Engineer: The target is a bacterial methylmalonyl-CoA mutase family protein: MKKYKKILLAKMGLDCHDTGIVTMAQLLRDAGFEVIYLGLHNTPEKVLRIAQDEDVSVIGISFLSGQHLVQMKKLMDLINQSQDKFIVLAGGVIPKEDIPKLLNLGVARVFGPGTMSSEIAGFIQGTL

The starting design is an 87-residue minibinder: GEEERARRAAIELLAPVMFIMVLLADDEDRPDHVSVAARWIKNFPDPKEAVRELRRRIEDELEELGYDDEIRDFSRDFFDELEKEFQ

Backbone model:
Amino acid sequence: MKKYKKILLAKMGLDCHDTGIVTMAQLLRDAGFEVIYLGLHNTPEKVLRIAQDEDVSVIGISFLSGQHLVQMKKLMDLINQSQDKFIVLAGGVIPKEDIPKLLNLGVARVFGPGTMSSEIAGFIQGTL
Amino acid sequence: GEEERARRAAIELLAPVMFIMVLLADDEDRPDHVSVAARWIKNFPDPKEAVRELRRRIEDELEELGYDDEIRDFSRDFFDELEKEFQ
Repeated sequence: MKKYKKILLAKMGLDCHDTGIVTMAQLLRDAGFEVIYLGLHNTPEKVLRIAQDEDVSVIGISFLSGQHLVQMKKLMDLINQSQDKFIVLAGGVIPKEDIPKLLNLGVARVFGPGTMSSEIAGFIQGTL
Repeated sequence: GEEERARRAAIELLAPVMFIMVLLADDEDRPDHVSVAARWIKNFPDPKEAVRELRRRIEDELEELGYDDEIRDFSRDFFDELEKEFQ
């Protein structure tokens, strides 16, 4: 019986918006998960290597730059070649028409824009 | 109004977190996860409605995405317990 699960969170490409993903990491840690946040400018190869090295259960990737289809396809191809099993989630500013395309790549769930103003981050922060 | 927008934004943040909890947790984790979620939500405007909205979104998504009965049953049990915190 697993008592403990690891989650990798990362942003790919040139995405520099990180307030929502950092708050999500804090909430997941509050819930008892171990969260590894890789920050910005990650490549699919780096994400997979670290997910393997850390033996994570979930890989969550955030996109704001519109590179989500290209970068996620690269990541999912690498994962499929590796024989490893991960739950892969995508989030950020993703057009509705691209959601089925991401799901067809094997992404388990796509979250809409996780846009958080600083005022709403402060509201949630008071609950931690 | 402003209060409604704040509640919606908090729900948008919590939905992916709670989706991950449902996917990764088991029956042993559920009481702790219910307690944590209740702490997050207790200060929302209209926390009963916030829990109901989160439940609808997660259950609808699990069904639409084709998740199996084990995960959907866990989600049902999780939200049944969470709703009791706000009766």

Where do they meet?

Analyst: Binder helix 1 lies across a hydrophobic surface that includes target M24, L27, L28 and F111. Helix 2 meets target D30, A31 and F33, and helix 3 reaches target R109. None of these binders has been made or assayed; structures and outcomes alike are predictions.

Engineer: Binder W40 rests on target L27 and A31 and hydrogen-bonds to D30. Does W40I reduce the binder's hold?

Analyst: Yes, the predicted hold is greatly reduced. I40 cannot be placed reliably, so the need for a large ring is only an inference.

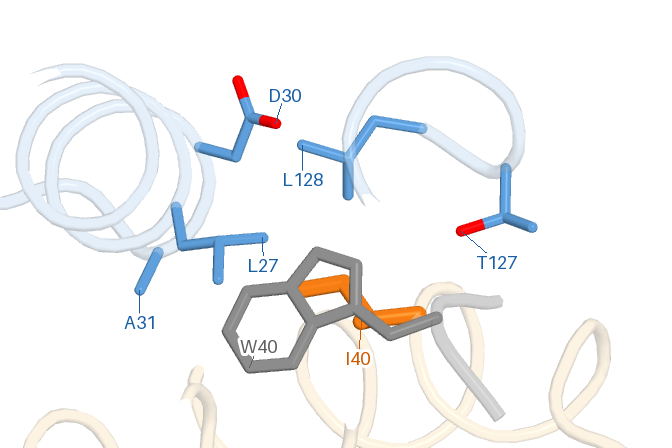
W40I near target L27, D30 and A31, with the old side chain gray, the new one orange and target residues blue. Only one of the repeated predictions is pictured each time, with dashes for its possible hydrogen bonds; the text goes by what most predictions agree on, which may be fewer bonds.

Engineer: Binder E64, in helix 3, has no stable contact. Does E64R leave binding unchanged?

Analyst: No, predicted binding goes up, making this the incumbent, the design that later mutations build on. R64 only grazes target L103 and A108, which hardly explains the gain.

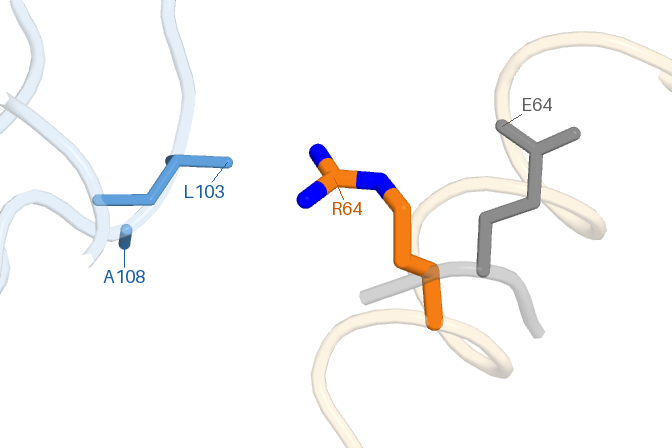
E64R near target L103 and A108.

Engineer: I'm planning E2Y, P16Y, R39H and R64K. The old residues respectively sit near target E119, touch M24 and F111, pair with D30, and graze L103 and A108. What happens?

Analyst: Predicted binding decreases. Y2 meets target E119 and Y16 adds L89, but D30 loses its salt bridge and hydrogen bond, and K64 has no stable contact. The losses may outweigh the packing.

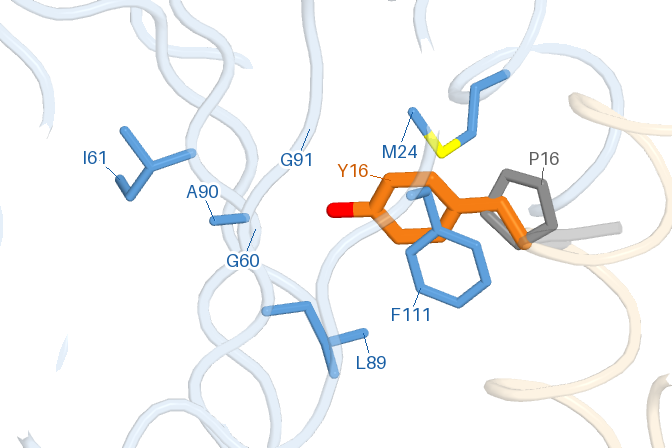
P16Y near target M24, L89 and F111.

Engineer: Binder D29 forms a salt bridge with target K5. Does binding survive D29E intact?

Analyst: Yes, essentially intact in the model. The longer acid keeps the bridge, probably doing the same job. The incumbent keeps D29.

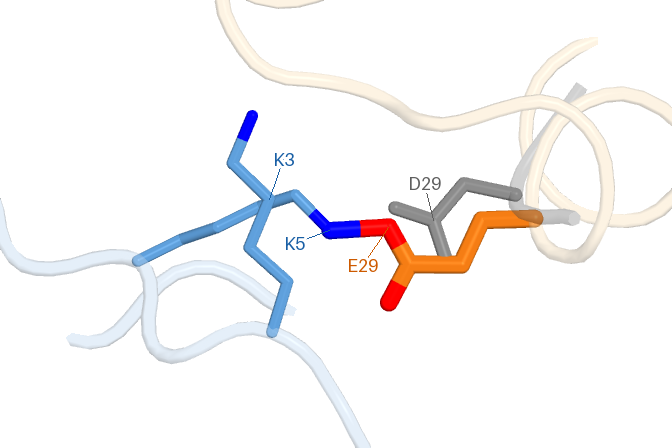
D29E near target K3 and K5.

Engineer: Binder K42 brushes target Q125. Does K42L loosen the hold?

Analyst: Yes, the computed hold is reduced. L42 finds no partner, and binder R39 loses its bridge to target D30, so the cost may be indirect.

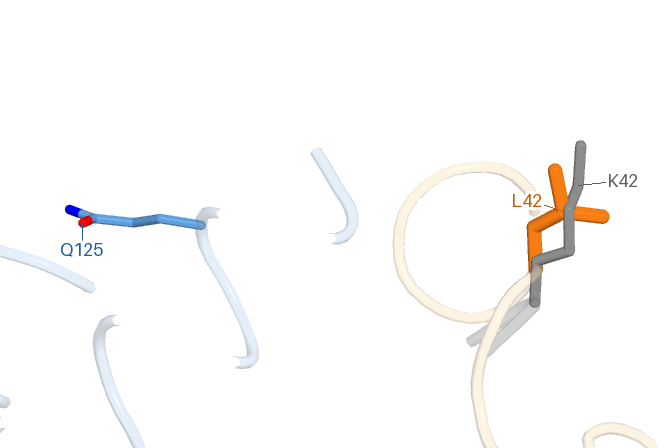
K42L near target Q125.

Engineer: In the incumbent, binder W40 touches target I124 as well as L27, D30 and A31. Does W40I leave binding unchanged here?

Analyst: No, predicted binding again goes down sharply, with no reliable placement. Isoleucine probably cannot span the surface the indole covers.

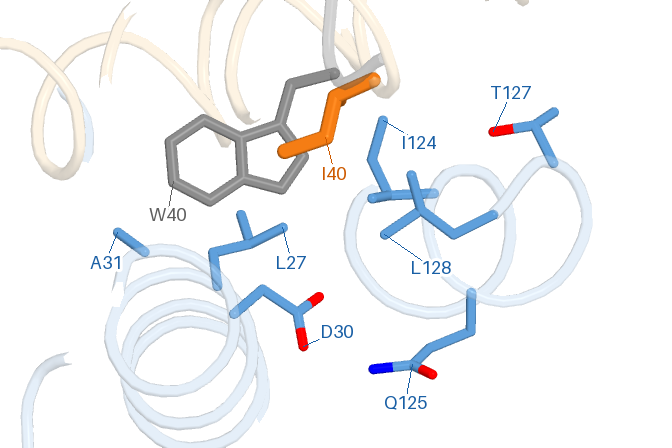
W40I near target L27, A31 and I124.

Engineer: Binder P16 lies against target M24 and F111. What happens with P16T?

Analyst: Predicted binding increases, and T16 is carried forward. It keeps both contacts and hydrogen-bonds to target R109. Removing a proline may also suit helix 1.

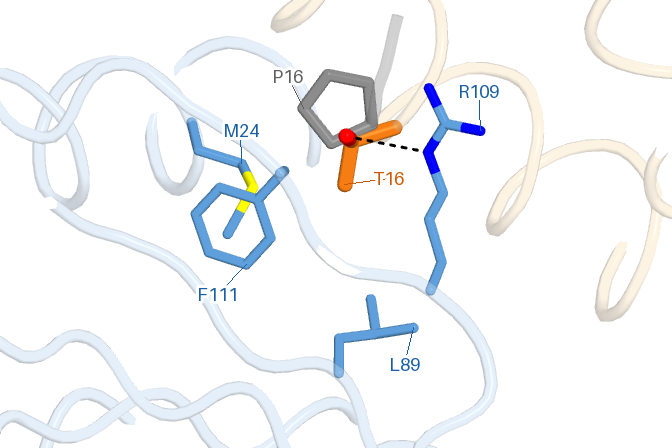
P16T near target M24, R109 and F111.

Engineer: Binder F19 touches target L89 and R109. Binder H33 touches target F33 and A31, hydrogen-bonding to the latter's backbone. Does binding survive F19L with H33F?

Analyst: Yes, and it is predicted to improve, so both stay. L19 keeps only target R109, while binder F33 keeps the packing without the hydrogen bond. A nonpolar ring may suit that patch, though neither mutation is isolated.

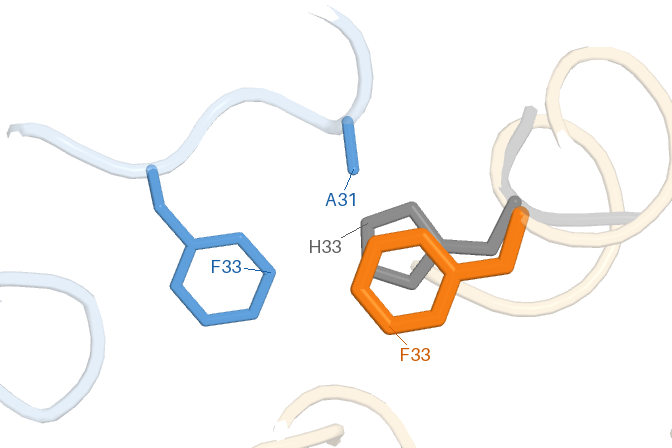
H33F near target A31 and F33.

Engineer: This step combines E12N, L13M, I20V and R57M. Binder E12 pairs with target R109, and binder R57 sits near that same positive charge. L13 touches target T23, M24 and L27; I20 touches target L28, F33, V58 and L89. Is the hold reduced?

Analyst: No, the modelled hold becomes firmer, and all four stay. M13 adds target G20, V20 keeps only L28 and F33, and N12 and M57 skim R109. Less repulsion and methionine's flexible reach may both contribute.

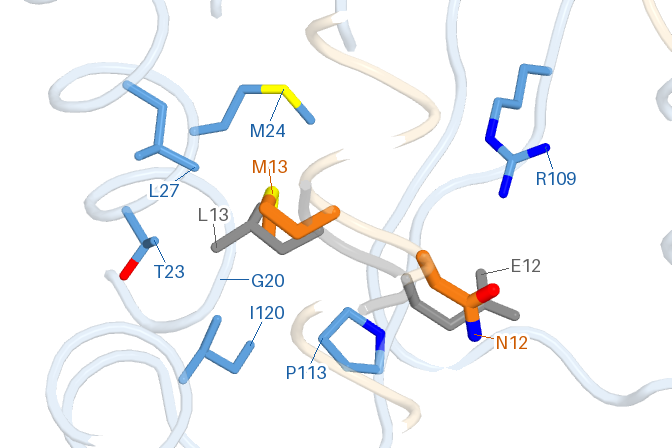
L13M and E12N near target G20, M24 and R109.

Engineer: Binder D26, in a loop, has no lasting contact. Does D26E leave binding unchanged?

Analyst: Yes, predicted binding is about the same, so D26 stays. E26 just reaches target K3, probably too lightly to matter.

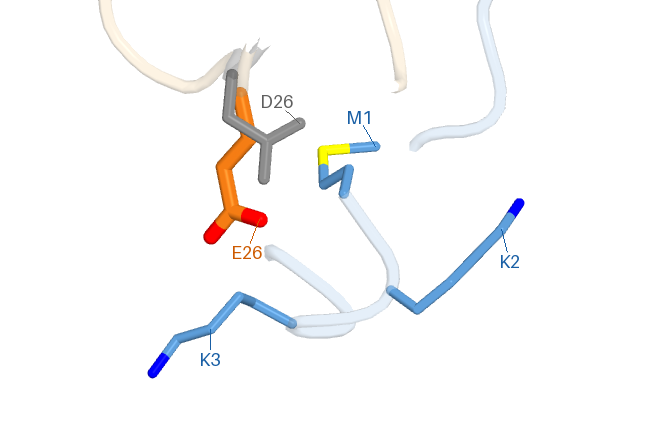
D26E near target M1, K2 and K3.

Engineer: I'm planning W40Y with E61D. Binder W40 covers target L27, A31 and I124, and E61 pairs with target R109. What happens?

Analyst: Predicted binding stays about level, and neither is adopted. D61 keeps the bridge. Y40 loses target A31 but hydrogen-bonds to D30 and the L27 backbone. The mutations could be neutral or could cancel.

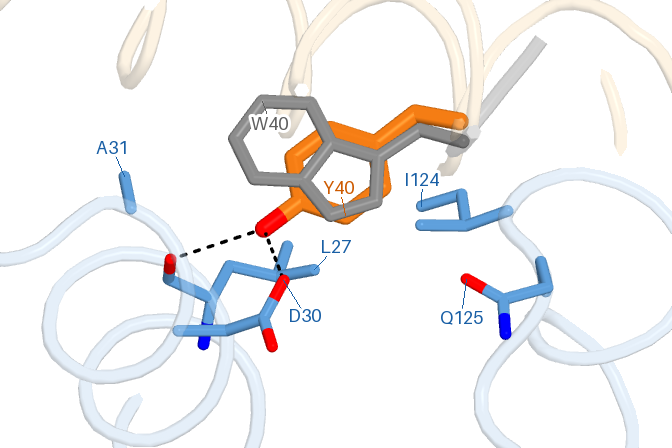
W40Y near target L27, D30 and I124.

Engineer: Binder N43 touches target G126 and hydrogen-bonds to the Q125 backbone. Does binding survive W40Y with N43L?

Analyst: No, it weakens in the prediction. Y40 trades target A31 and I124 for T127, L128 and a bond to D30. L43 meets target F123 and T127 but loses the backbone bond. Either exchange could be responsible.

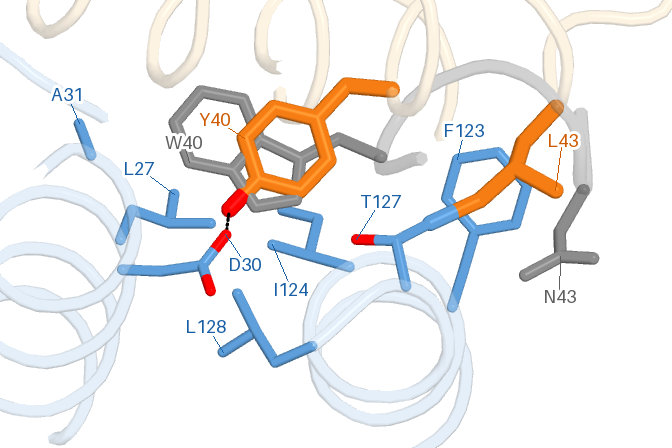
W40Y and N43L near target L27, F123 and T127.

Engineer: Does W40Y alone, replacing the indole on target L27, A31 and I124, reduce the hold?

Analyst: Yes, the predicted hold is reduced. Y40 bonds to the backbone of target L27 but loses A31, suggesting that coverage matters more than hydrogen bonding. It also implies that E61D offsets this cost when the two are paired.

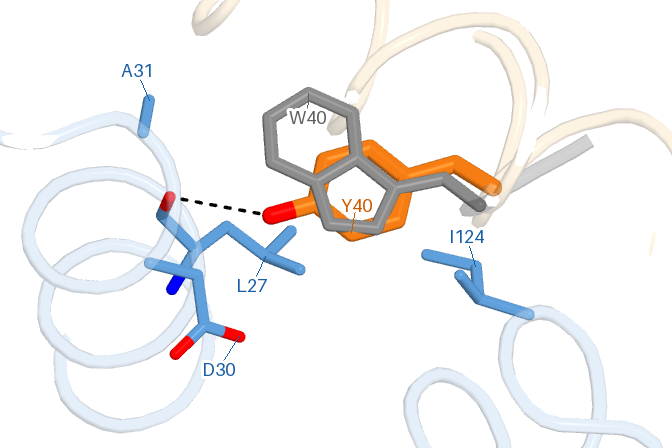
W40Y near target L27, A31 and I124.

Engineer: Take L14V, L19V, D29L and F33M. The old residues respectively meet target I124, R109, K5, and A31 with F33. Is binding unchanged?

Analyst: No, computed binding goes down. Both valines keep their partners, but L29 swaps the salt bridge for packing on target Y4, and M33 loses target A31. Those losses are plausible causes.

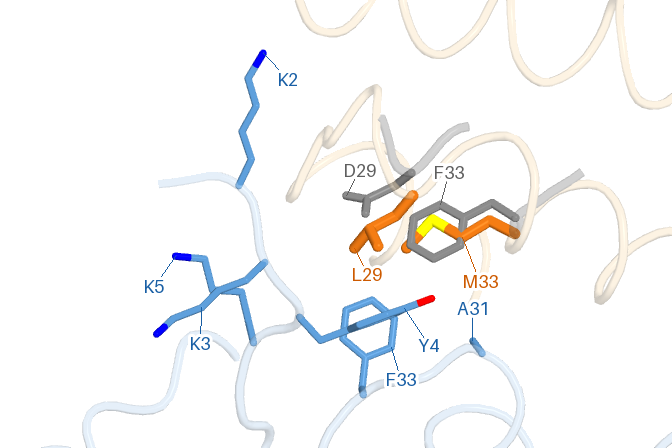
D29L and F33M near target Y4, K5 and F33.

Engineer: Binder A10 touches target I124, as W40 does. What happens with A10Q plus W40Y?

Analyst: Binding is expected to decrease. Q10 shifts to target F123, while Y40 gains T127 and a bond to D30 but leaves A31 and I124. The tyrosine alone could account for the drop.

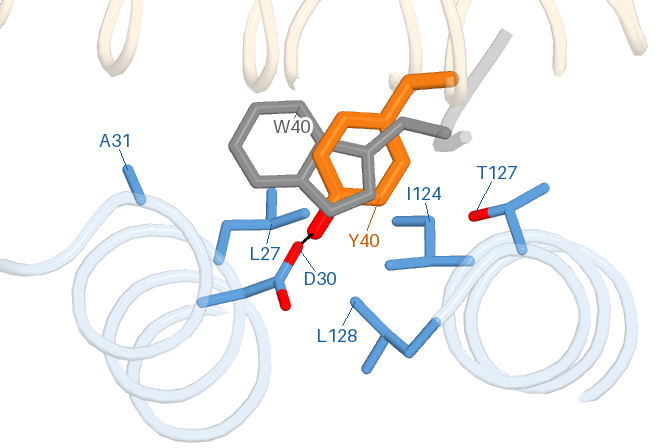
W40Y near target L27, D30 and T127.

Engineer: Binder A9 touches target I120, L24 touches target F33 and S57, A25 has no stable partner, and D29 pairs with target K5. Does binding survive A9M, L24M, A25G and D29E?

Analyst: No, predicted binding weakens greatly. M9 keeps target I120, M24 trades S57 for Y4, and G25 and E29 make no steady contact. Since D29E alone is tolerated earlier, crowding at position 9 or a looser glycine loop may contribute.

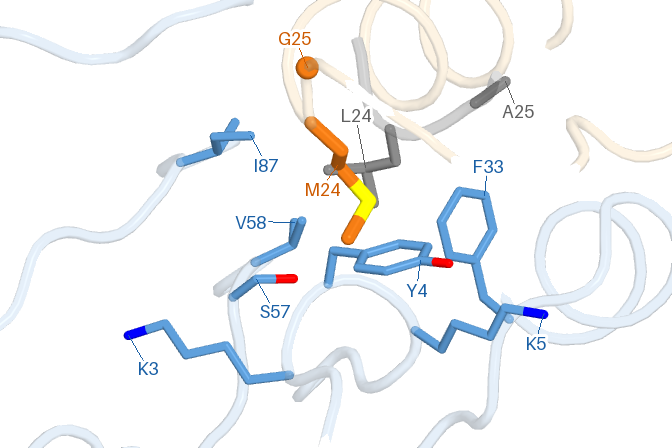
L24M and A25G near target Y4, F33 and S57.

Engineer: Binder L14 rests on target I124, and D29 bridges to target K5. Do L14N and D29Y together reduce the hold?

Analyst: Yes, the modelled hold is far weaker. N14 loses its contact, and Y29 lies against target K2 without the bridge. Giving up hydrophobic packing and a charge pair together is the likely cost.

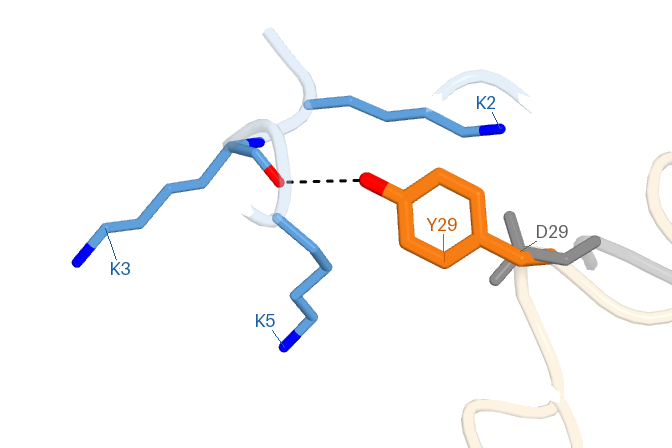
D29Y near target K2, K3 and K5.

Engineer: Binder A6 touches target F123, and E61 pairs with target R109. Does A6I with E61D leave binding unchanged?

Analyst: No, predicted binding goes up, and both join the incumbent. I6 spreads across target E119, F123 and L128, while D61 keeps the bridge. The larger hydrophobic side chain probably helps, and the shorter acid may too.

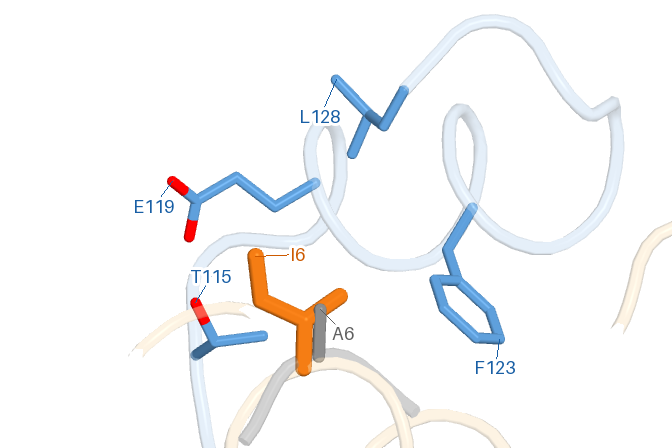
A6I near target E119, F123 and L128.

Engineer: I'm planning R5Q, A10Y, F33D and R64I. Binder R5 bonds to target G114, T115 and E119, and A10 touches target F123 and I124. Binder F33 meets target F33, while R64 touches target L103 and bonds to the A108 backbone. What happens?

Analyst: Predicted binding decreases steeply. Q5 merely brushes target I120, Y10 keeps only I124, D33 pairs with K2, and I64 loses contact. Removing both arginines' polar bonds and the aromatic packing probably outweighs the new salt bridge.

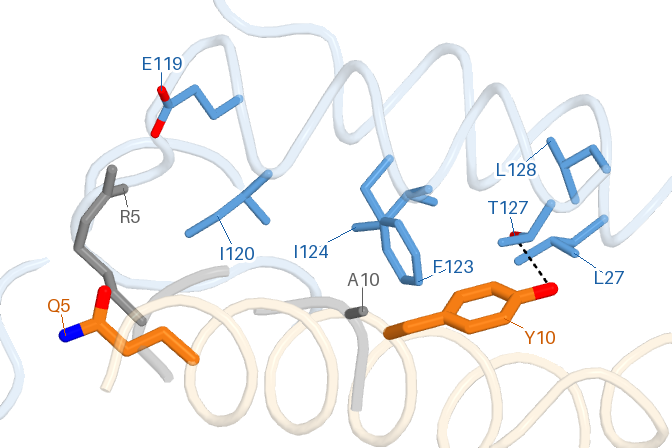
A10Y and R5Q near target E119, I120, F123 and I124.

Engineer: Which design is best overall?

Analyst: The one carrying A6I, E12N, L13M, P16T, F19L, I20V, H33F, R57M, E61D and E64R, predicted to bind far better than the start: GEEERIRRAAINMLATVMLVMVLLADDEDRPDFVSVAARWIKNFPDPKEAVRELRRMIEDDLERLGYDDEIRDFSRDFFDELEKEFQ

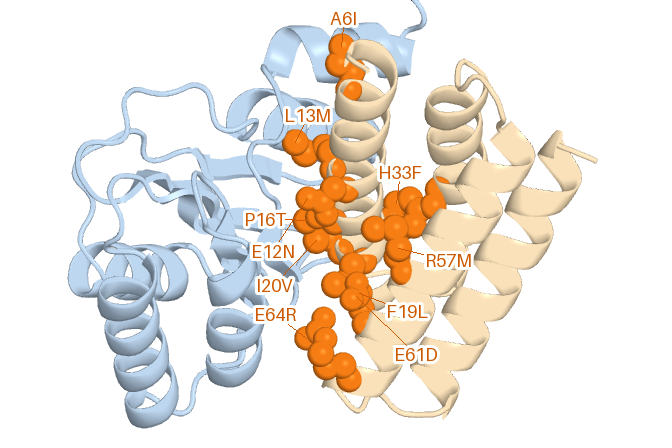
The final complex, with the target pale blue, the binder pale orange and side chains that differ from the start as orange spheres.

Engineer: What does this target want from a binder?

Analyst: The predictions favor a largely nonpolar face on helix 1. Binder I6, A10 and L14 cover the patch around target F123 and I124, while M13, T16, V17 and V20 cover target M24, L27 and L28. On helix 2 they favor tryptophan at 40 and phenylalanine at 33.

Around that core, they favor acids at binder 29 and 61, facing target K5 and R109, and arginines at 5 and 64, facing target E119 and the A108 backbone. Several of these preferences come from grouped mutations and remain tentative.

The clearest thing to avoid is replacing binder W40, where tyrosine lowers predicted binding and isoleucine lowers it greatly. Steps that give up the salt bridge at binder 29 also consistently fare worse in the predictions.